Sequence changes in a minibinder against a Bacillales glycolipid-binding domain-containing protein

The target is a glycolipid-binding domain-containing protein from Bacillales.

Target sequence: MKQIAVWENKKSTGSEFLEVKSSEDNSIAKSSIISIENDTPLKIEYKIELTNWFTKNVKIDLLNLGKSLYLESNQNHQWFDEHGNEITELSGAIDIDISCSPFTNSLPINRVDWRLNKPQSFLMVYIKVPELTLKKVEQVYTLIKEEKDYQMFDYRSSSFQSTIQVDKDGLVIEYPKLFKRKY

Starting binder sequence: MSLDYANMSPEEIAQAILDSLEYAVYGIELDVRRALLGANDELDPEDWREKEEESGIEPIIAELRAILKEILDEAREIMEDVVKIIRKARKR

Predicted structure:
């Protein structure tokens, strides 16, 4: 199965073209992002390999800056760099959250069986772009509305809260003030 | 989708109540965080994290969470009695 999504980034002047290819339990997400952040143009590509919506690995390339990041995770929620060295500060994080893309919001949404109004808290690897810095953070998702063609999730990270609308495949339709689905 | 209490077991009803209470508890935490920061600005997640780090509120939030967890634990014990009450009321 193949899915395509295009998002507008409403905070920065930017767009994302995402392609997800799925076969059995495995998915590969590949994306290209062009944006302007603090008057600096960015040309970004990422690739995420997933098994049952758990992250196997992620590669992020900042093509115009010549910088990249690689992370790999195992079934014990340990995280490793490209050299196989464990990044112990990230231990226990389940999903990644790439700051410039709403795709990573789909990771917990598609991985978990949701019960209406039941909040679920997760530890995430927050990847700040373009700095490519890493931080383990807590995020809380709650399915608050389920309709035929979409779902609504209350998403919280520290003092931040937003109500995110996703389609039947868990891909973001509307992330108020930050991202909007164009395709 | 709204819950259909008439077609739910007493245990399912109790669980739905507990879920809604936990969701409200996360709302209390959010309100307290924002009150401590004295802000209602709509910032992105990273900007909020920076503001919280500068203010040093996380130890206070940890104390709040411990209190709220005690409330949730008590509610779980109370729901065992609520299940019995519902089950008894459904008998004729």
């Amino acid at each position: 199965m193949k899915q395509i999504a295009v998002w507008e980034n409403k905070k920065s002047t930017g767009s994302e073209f995402l392609e997800v290819k799925s076969s059995e339990d495995n998915s590969i997400a590949k994306s290209s992002i062009i944006s302007i952040e603090n008057d600096t143009p960015l040309k970004i590509e990422y690739k995420i390999e997933l098994t049952n919506w758990f992250t196997k690995n992620v590669k992020i390339d900042l093509l115009n800056l010549g910088k990249s990041l690689y992370l790999e995770s195992n079934q014990n929620h340990q995280w490793f760099d490209e050299h196989g060295n464990e990044i112990t500060e990230l231990s226990g994080a389940i999903d990644i959250d790439i700051s410039c893309s709403p795709f990573t919001n789909s990771l917990p949404i598609n991985r978990v069986d949701w019960r209406l109004n039941k909040p679920q808290s997760f530890l995430m690897v927050y990847i700040k772009v373009p700095e490519l810095t890493l931080k383990k953070v807590e995020q809380v998702y709650t399915l608050i509305k389920e309709e035929k063609d979409y779902q609504m999730f209350d998403y919280r990270s520290s003092s931040f809260q937003s109500t995110i609308q996703v389609d039947k495949d868990g891909l973001v339709i509307e992330y108020p003030k930050l991202f909007k689905r164009k395709y | 989708m709204s819950l259909d209490y008439a077609n739910m077991s007493p245990e399912e009803i109790a669980q739905a109540i507990l879920d809604s209470l936990e969701y409200a508890v996360y709302g209390i935490e959010l309100d307290v965080r924002r009150a401590l920061l004295g802000a209602n600005d709509e910032l992105d997640p990273e900007d909020w994290r920076e503001k919280e780090e500068e203010s040093g509120i996380e130890p206070i939030i940890a104390e709040l969470r411990a209190i709220l967890k005690e409330i949730l634990d008590e509610a779980r014990e109370i729901m065992e009695d609520v299940v019995k009450i519902i089950r008894k009321a459904r008998k004729r």

The structures and outcomes reported here were all computed by a structural model, not measured, and are best read as likely but unverified.

The first variant carried R34W, a change on helix 1 of the binder, with the starting design as the parent sequence. It was predicted to bind about as well as the parent, which was retained. In the parent, the side chain of R34 hydrogen-bonded to the backbone of target S159, and W34 kept a bond of that kind. Elsewhere, binder R49 lost its contact with target Y126 and came near K135, which has the same charge. The preserved hydrogen bond may explain why so large a swap in side chain made so little difference.

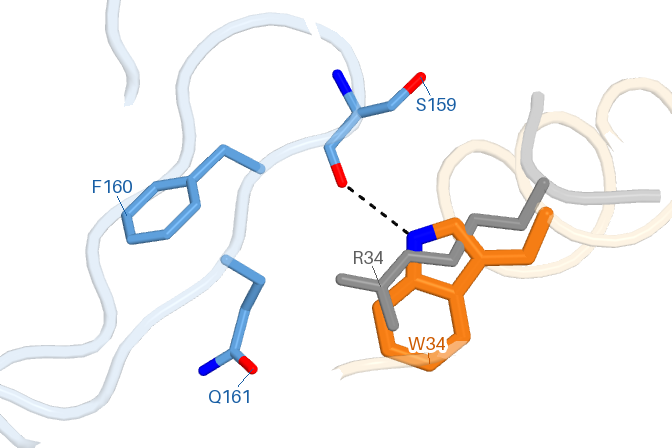
Close-up of R34W with target residues S159, F160 and Q161; the old side chain is gray, the new one orange and the target's residues blue. Only one of the repeated predictions is pictured each time, with dashes for its possible hydrogen bonds; a bond that most other predictions lack is treated as absent in the text.

The next variant carried E52H, on helix 2. By the score it was level with the parent sequence, which stayed in place. E52 had hydrogen-bonded to target S158 and S159, including the backbone of S159. H52 kept only a packing contact with S158, while binder L30 gained one with target R156. The hydrogen bonds of E52 probably contribute little on balance, since losing them had no visible cost.

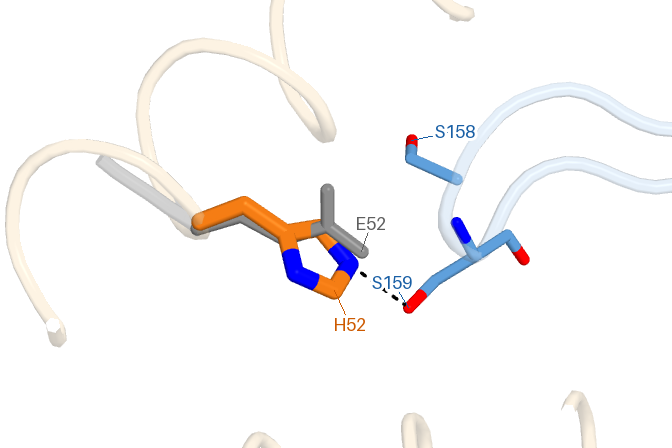
Close-up of E52H with target residues S158 and S159.

D44Q changed a residue in the loop that leads into helix 2. The modelled interface neither improved nor deteriorated, and the parent sequence was kept. D44 had paired its negative charge with the positive charge of target K11. Q44 is neutral, so the salt bridge was lost, although the two residues still touched. This pairing is perhaps worth little here, as can happen when both partners are exposed to water.

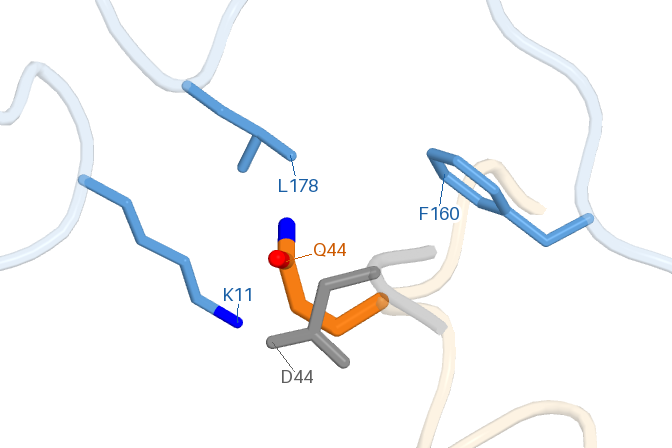
Close-up of D44Q with target residues K11, F160 and L178.

Q15L replaced a polar side chain on helix 1 with a greasy one of similar size. The change was expected neither to help nor to hurt, and the parent sequence remained as it was. Q15 lay against target R115, and so did L15. With the same neighbour and a similar bulk, the contact may depend little on polarity.

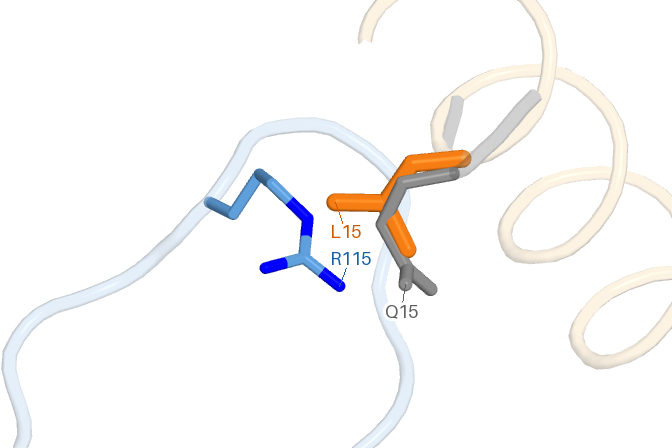
Close-up of Q15L with target residue R115.

The following variant combined two changes, M1Q+S20E, the first in the loop at the start of the binder and the second on helix 1. It was superior to the parent sequence by the score and became the new parent. M1 had only grazed target L116 and E146. Q1 settled against L116, and its side chain hydrogen-bonded to the backbone of E146. At position 20, serine had made slight contact with target N117, and the longer glutamate made a fuller one. The new hydrogen bond is a plausible source of the gain, but the two changes came together and neither can be given the credit from this variant.

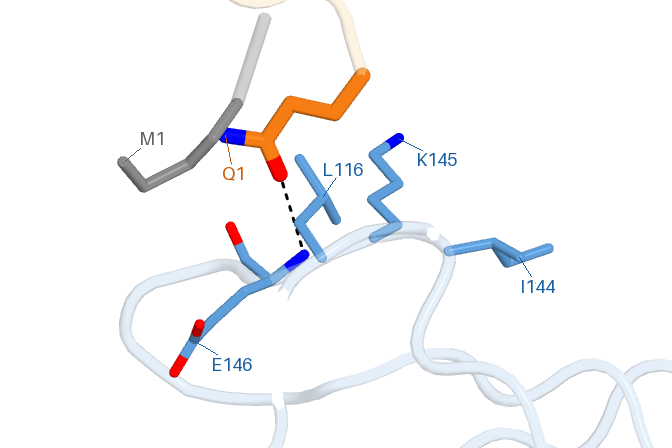
Close-up of M1Q with target residues L116, I144, K145 and E146, the old binder laid onto the new pose.

R49Q, on helix 2, was tried on this new parent. It was predicted to bind about equally well, so the parent sequence did not change. R49 had rested on target Y126 and hydrogen-bonded to S157. Q49 kept the contact with Y126 but not the hydrogen bond. Neither the positive charge nor the bond to S157 therefore appears essential at this position.

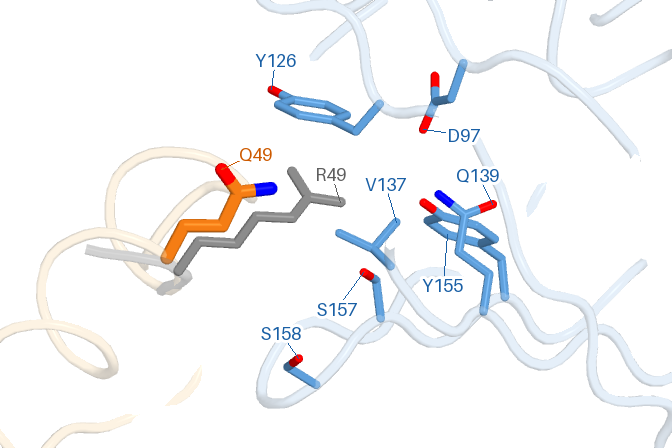
Close-up of R49Q with target residues D97, Y126, V137, Q139, Y155, S157 and S158.

R49K+E52Y altered two helix 2 residues at once. This variant was inferior by the score, and the parent sequence was retained. K49 still touched target Y126 and formed a salt bridge with D97, but the hydrogen bond to S157 was gone. Y52 lay against S158 without the hydrogen bonds that E52 had made to S158 and S159. Two salt bridges at unchanged binder residues also disappeared, E42 with target K177 and E46 with target K128. Those lost charge pairs may account for the result, though it cannot be assigned to either change alone.

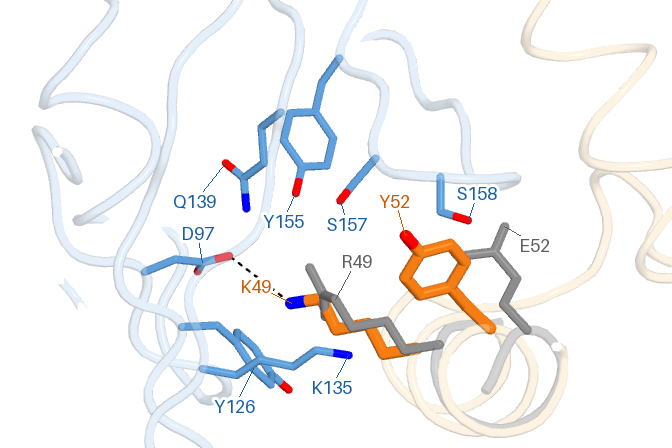
Close-up of R49K and E52Y with target residues D97, Y126, K135, Q139, Y155, S157 and S158.

L37I exchanged one greasy residue for another of the same size near the end of helix 1. The modelled interface was rated on a par with that of the parent sequence, which was kept. L37 had made only marginal contact with target S159, and I37 did the same. Binder E52 gained packing against S158 and S159, while E20 lost its contact with N117. A residue this far out on the edge probably has little influence.

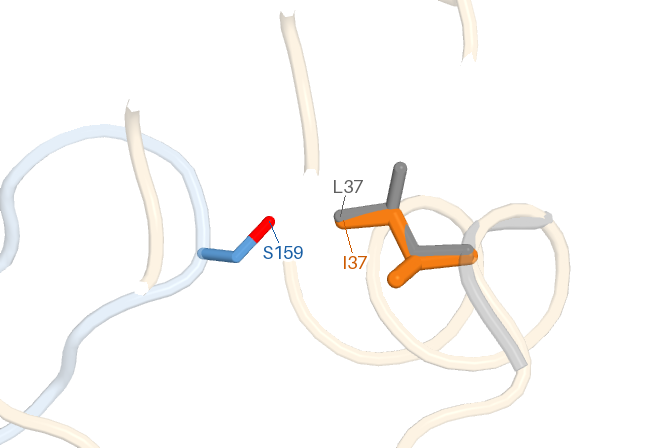
Close-up of L37I with target residue S159.

R33M replaced a long, charged side chain on helix 1 with a shorter, uncharged one. The variant was predicted to bind worse, and the parent sequence stayed. R33 had lain against target S158 and S159, whereas M33 only brushed them. The salt bridge between binder R65 and target E138 was also missing from the model. Methionine probably covers these two polar serines less well than arginine does, although the loss at R65 may have contributed.

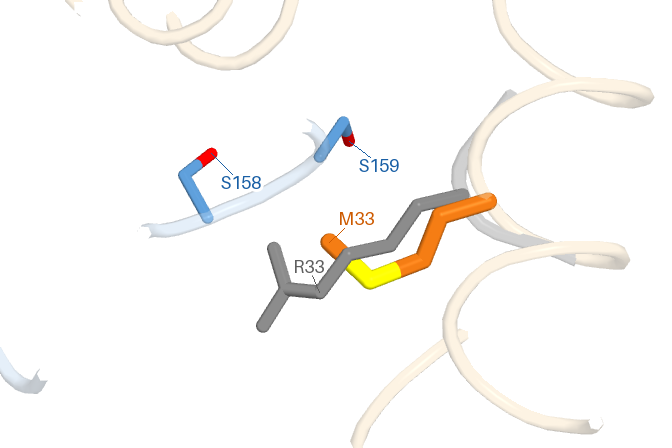
Close-up of R33M with target residues S158 and S159.

Y23F+G27D paired two changes one helical turn apart on helix 1. Together they were expected to make no real difference, and the parent sequence was not replaced. Y23 had nestled among target P119, T142, I144 and D154, with a hydrogen bond to D154. F23 lacks the hydroxyl group, so that bond was lost, and contact with I144 gave way to contact with R156. G27 had scarcely met R156, while D27 formed a salt bridge with it. The new charge pair may have offset the lost hydrogen bond, but the changes were not tested separately.

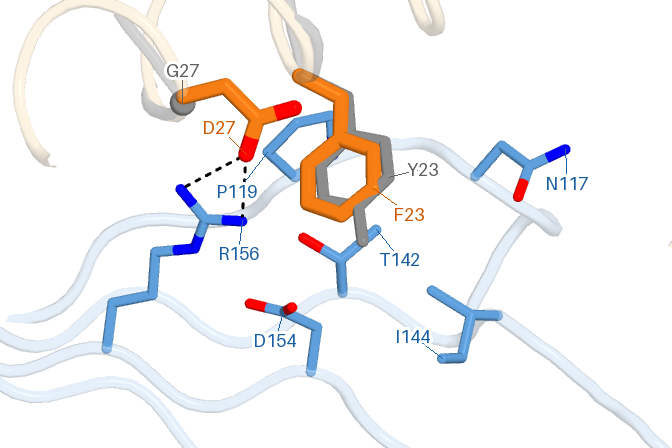
Close-up of Y23F and G27D with target residues N117, P119, T142, I144, D154 and R156.

L37N returned to the end of helix 1, this time with a polar side chain. By the score it matched the parent sequence, which was carried on. N37 had no lasting contact with the target, where L37 had made a marginal one with S159. Binder E50 gained a salt bridge with target K128, and E52 lost its hydrogen bond to S158. As with L37I, the small effect fits a position that contributes little to the interface.

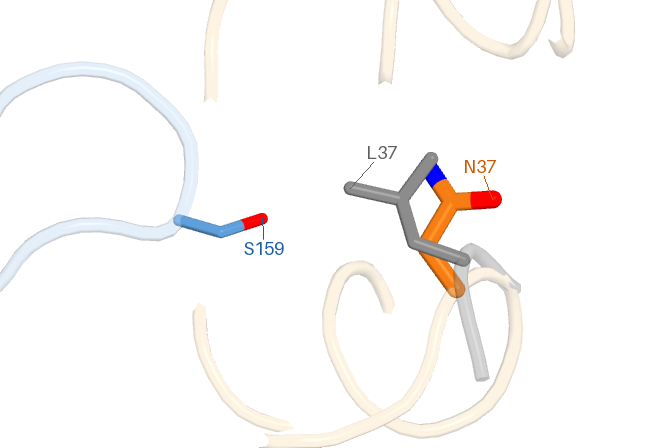
Close-up of L37N with target residue S159.

E20A shortened the glutamate that had entered the parent together with Q1. The variant was predicted to bind about as well as the parent sequence, which was left unchanged. E20 had rested against target N117, and A20 hardly reached it. That contact therefore seems dispensable. This makes M1Q the likelier source of the earlier gain, without proving it, because M1Q was never tested alone.

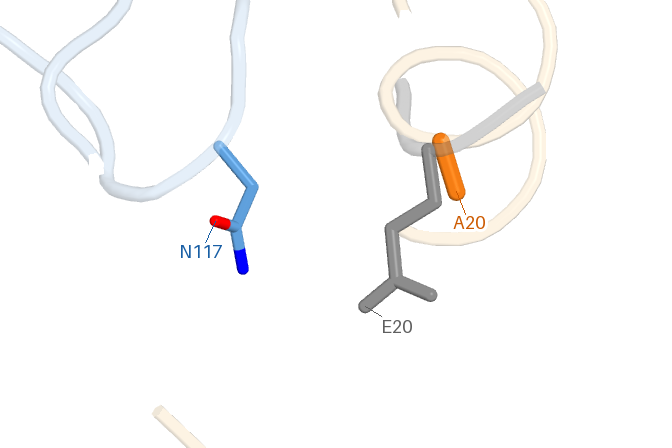
Close-up of E20A with target residue N117.

R49F placed an aromatic ring at position 49 of helix 2. It was rated neither better nor worse than the parent sequence, which was kept. The hydrogen bond from R49 to target S157 was lost, while F49 touched Y126, V137 and S158. Greater contact with the target's greasy and aromatic side chains may have compensated for the missing bond.

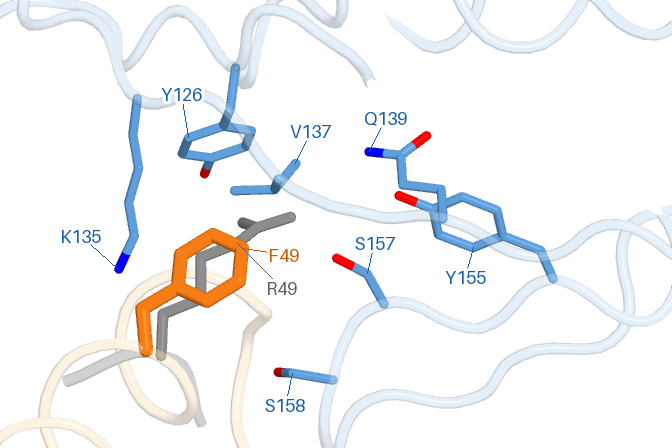
Close-up of R49F with target residues Y126, K135, V137, Q139, Y155, S157 and S158.

W48S replaced the largest side chain on helix 2 with one of the smallest. The modelled interface improved, and this variant became the new parent. W48 had lain against target S159 and F160. S48 still touched both, its side chain hydrogen-bonded to the backbone of S157, and its own backbone hydrogen-bonded to S158. Binder R34, D44 and P45 gained packing contacts with target S159, L178 and Y155 respectively, while E52 lost its hydrogen bonds to S159. A small polar residue probably suits this serine-lined strand because it leaves room for close hydrogen bonding.

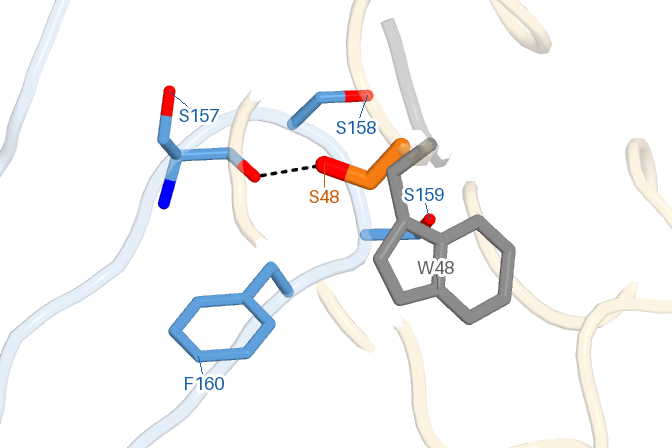
Close-up of W48S with target residues S157, S158, S159 and F160.

E22I+S48W joined a change on helix 1 to the return of tryptophan at position 48. The variant was far inferior by the score, and the parent sequence was retained. I22 still touched target P119, as E22 had. W48 kept its contacts with S159 and F160 but lost both hydrogen bonds made by S48. Contacts from binder Q15 to R115, Y23 to I144 and R34 to S159 were lost as well. Undoing W48S would be expected to hurt, but the contacts do not show how much of this large drop came from E22I.

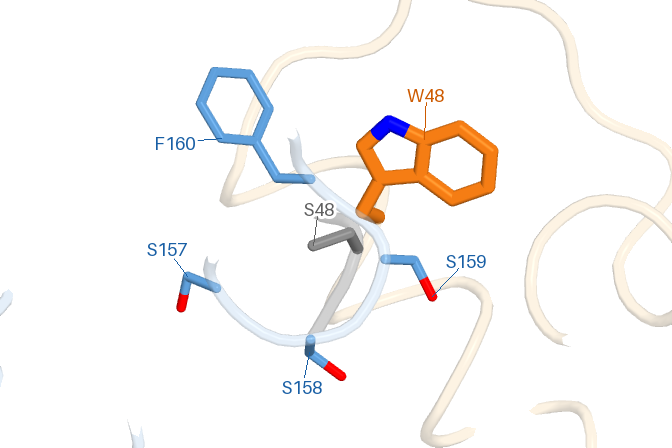
Close-up of S48W with target residues S157, S158, S159 and F160.

The best design overall was the starting sequence with M1Q, S20E and W48S, and it was predicted to bind far better than the starting design.

Final binder sequence: QSLDYANMSPEEIAQAILDELEYAVYGIELDVRRALLGANDELDPEDSREKEEESGIEPIIAELRAILKEILDEAREIMEDVVKIIRKARKR

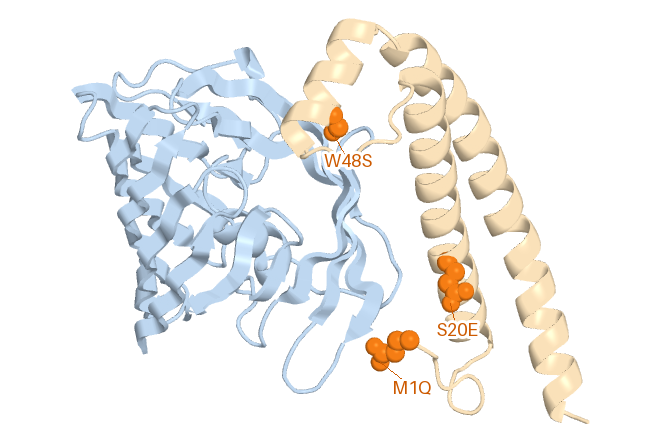
The whole final complex, with the target in pale blue, the binder in pale orange and the side chains that differ from the start shown as orange spheres.

For this target, the predictions favor a binder that lays two helices across the strand residues S157 to F160 and their surroundings. Position 48 carried the clearest lesson: a small polar side chain that can hydrogen-bond along S157 and S158 was favored, and tryptophan was best avoided. Position 33 favored a long, positively charged arginine over methionine against S158 and S159. At position 1, a polar side chain able to reach the backbone of E146 is a reasonable choice, with some doubt because it was introduced alongside S20E.

Other positions were more tolerant in the model. Position 49 accepted arginine, glutamine or phenylalanine, all of which touched Y126, and position 52 accepted histidine in place of glutamate. Lysine at 49 together with tyrosine at 52 is better avoided. Positions 15, 20, 34, 37 and 44 gave little response to the single changes tried, so they may be free to serve other needs, such as solubility. Position 23 kept an aromatic ring throughout, and losing its hydroxyl was tolerated only alongside G27D. Isoleucine at 22 remains suspect but unresolved.

The final model also pairs binder acids with target lysines, E46 and E50 with K128 and E53 with K135, and sets D19 against R115. These acids were never varied, so keeping them is a cautious choice based on charge, not a tested result.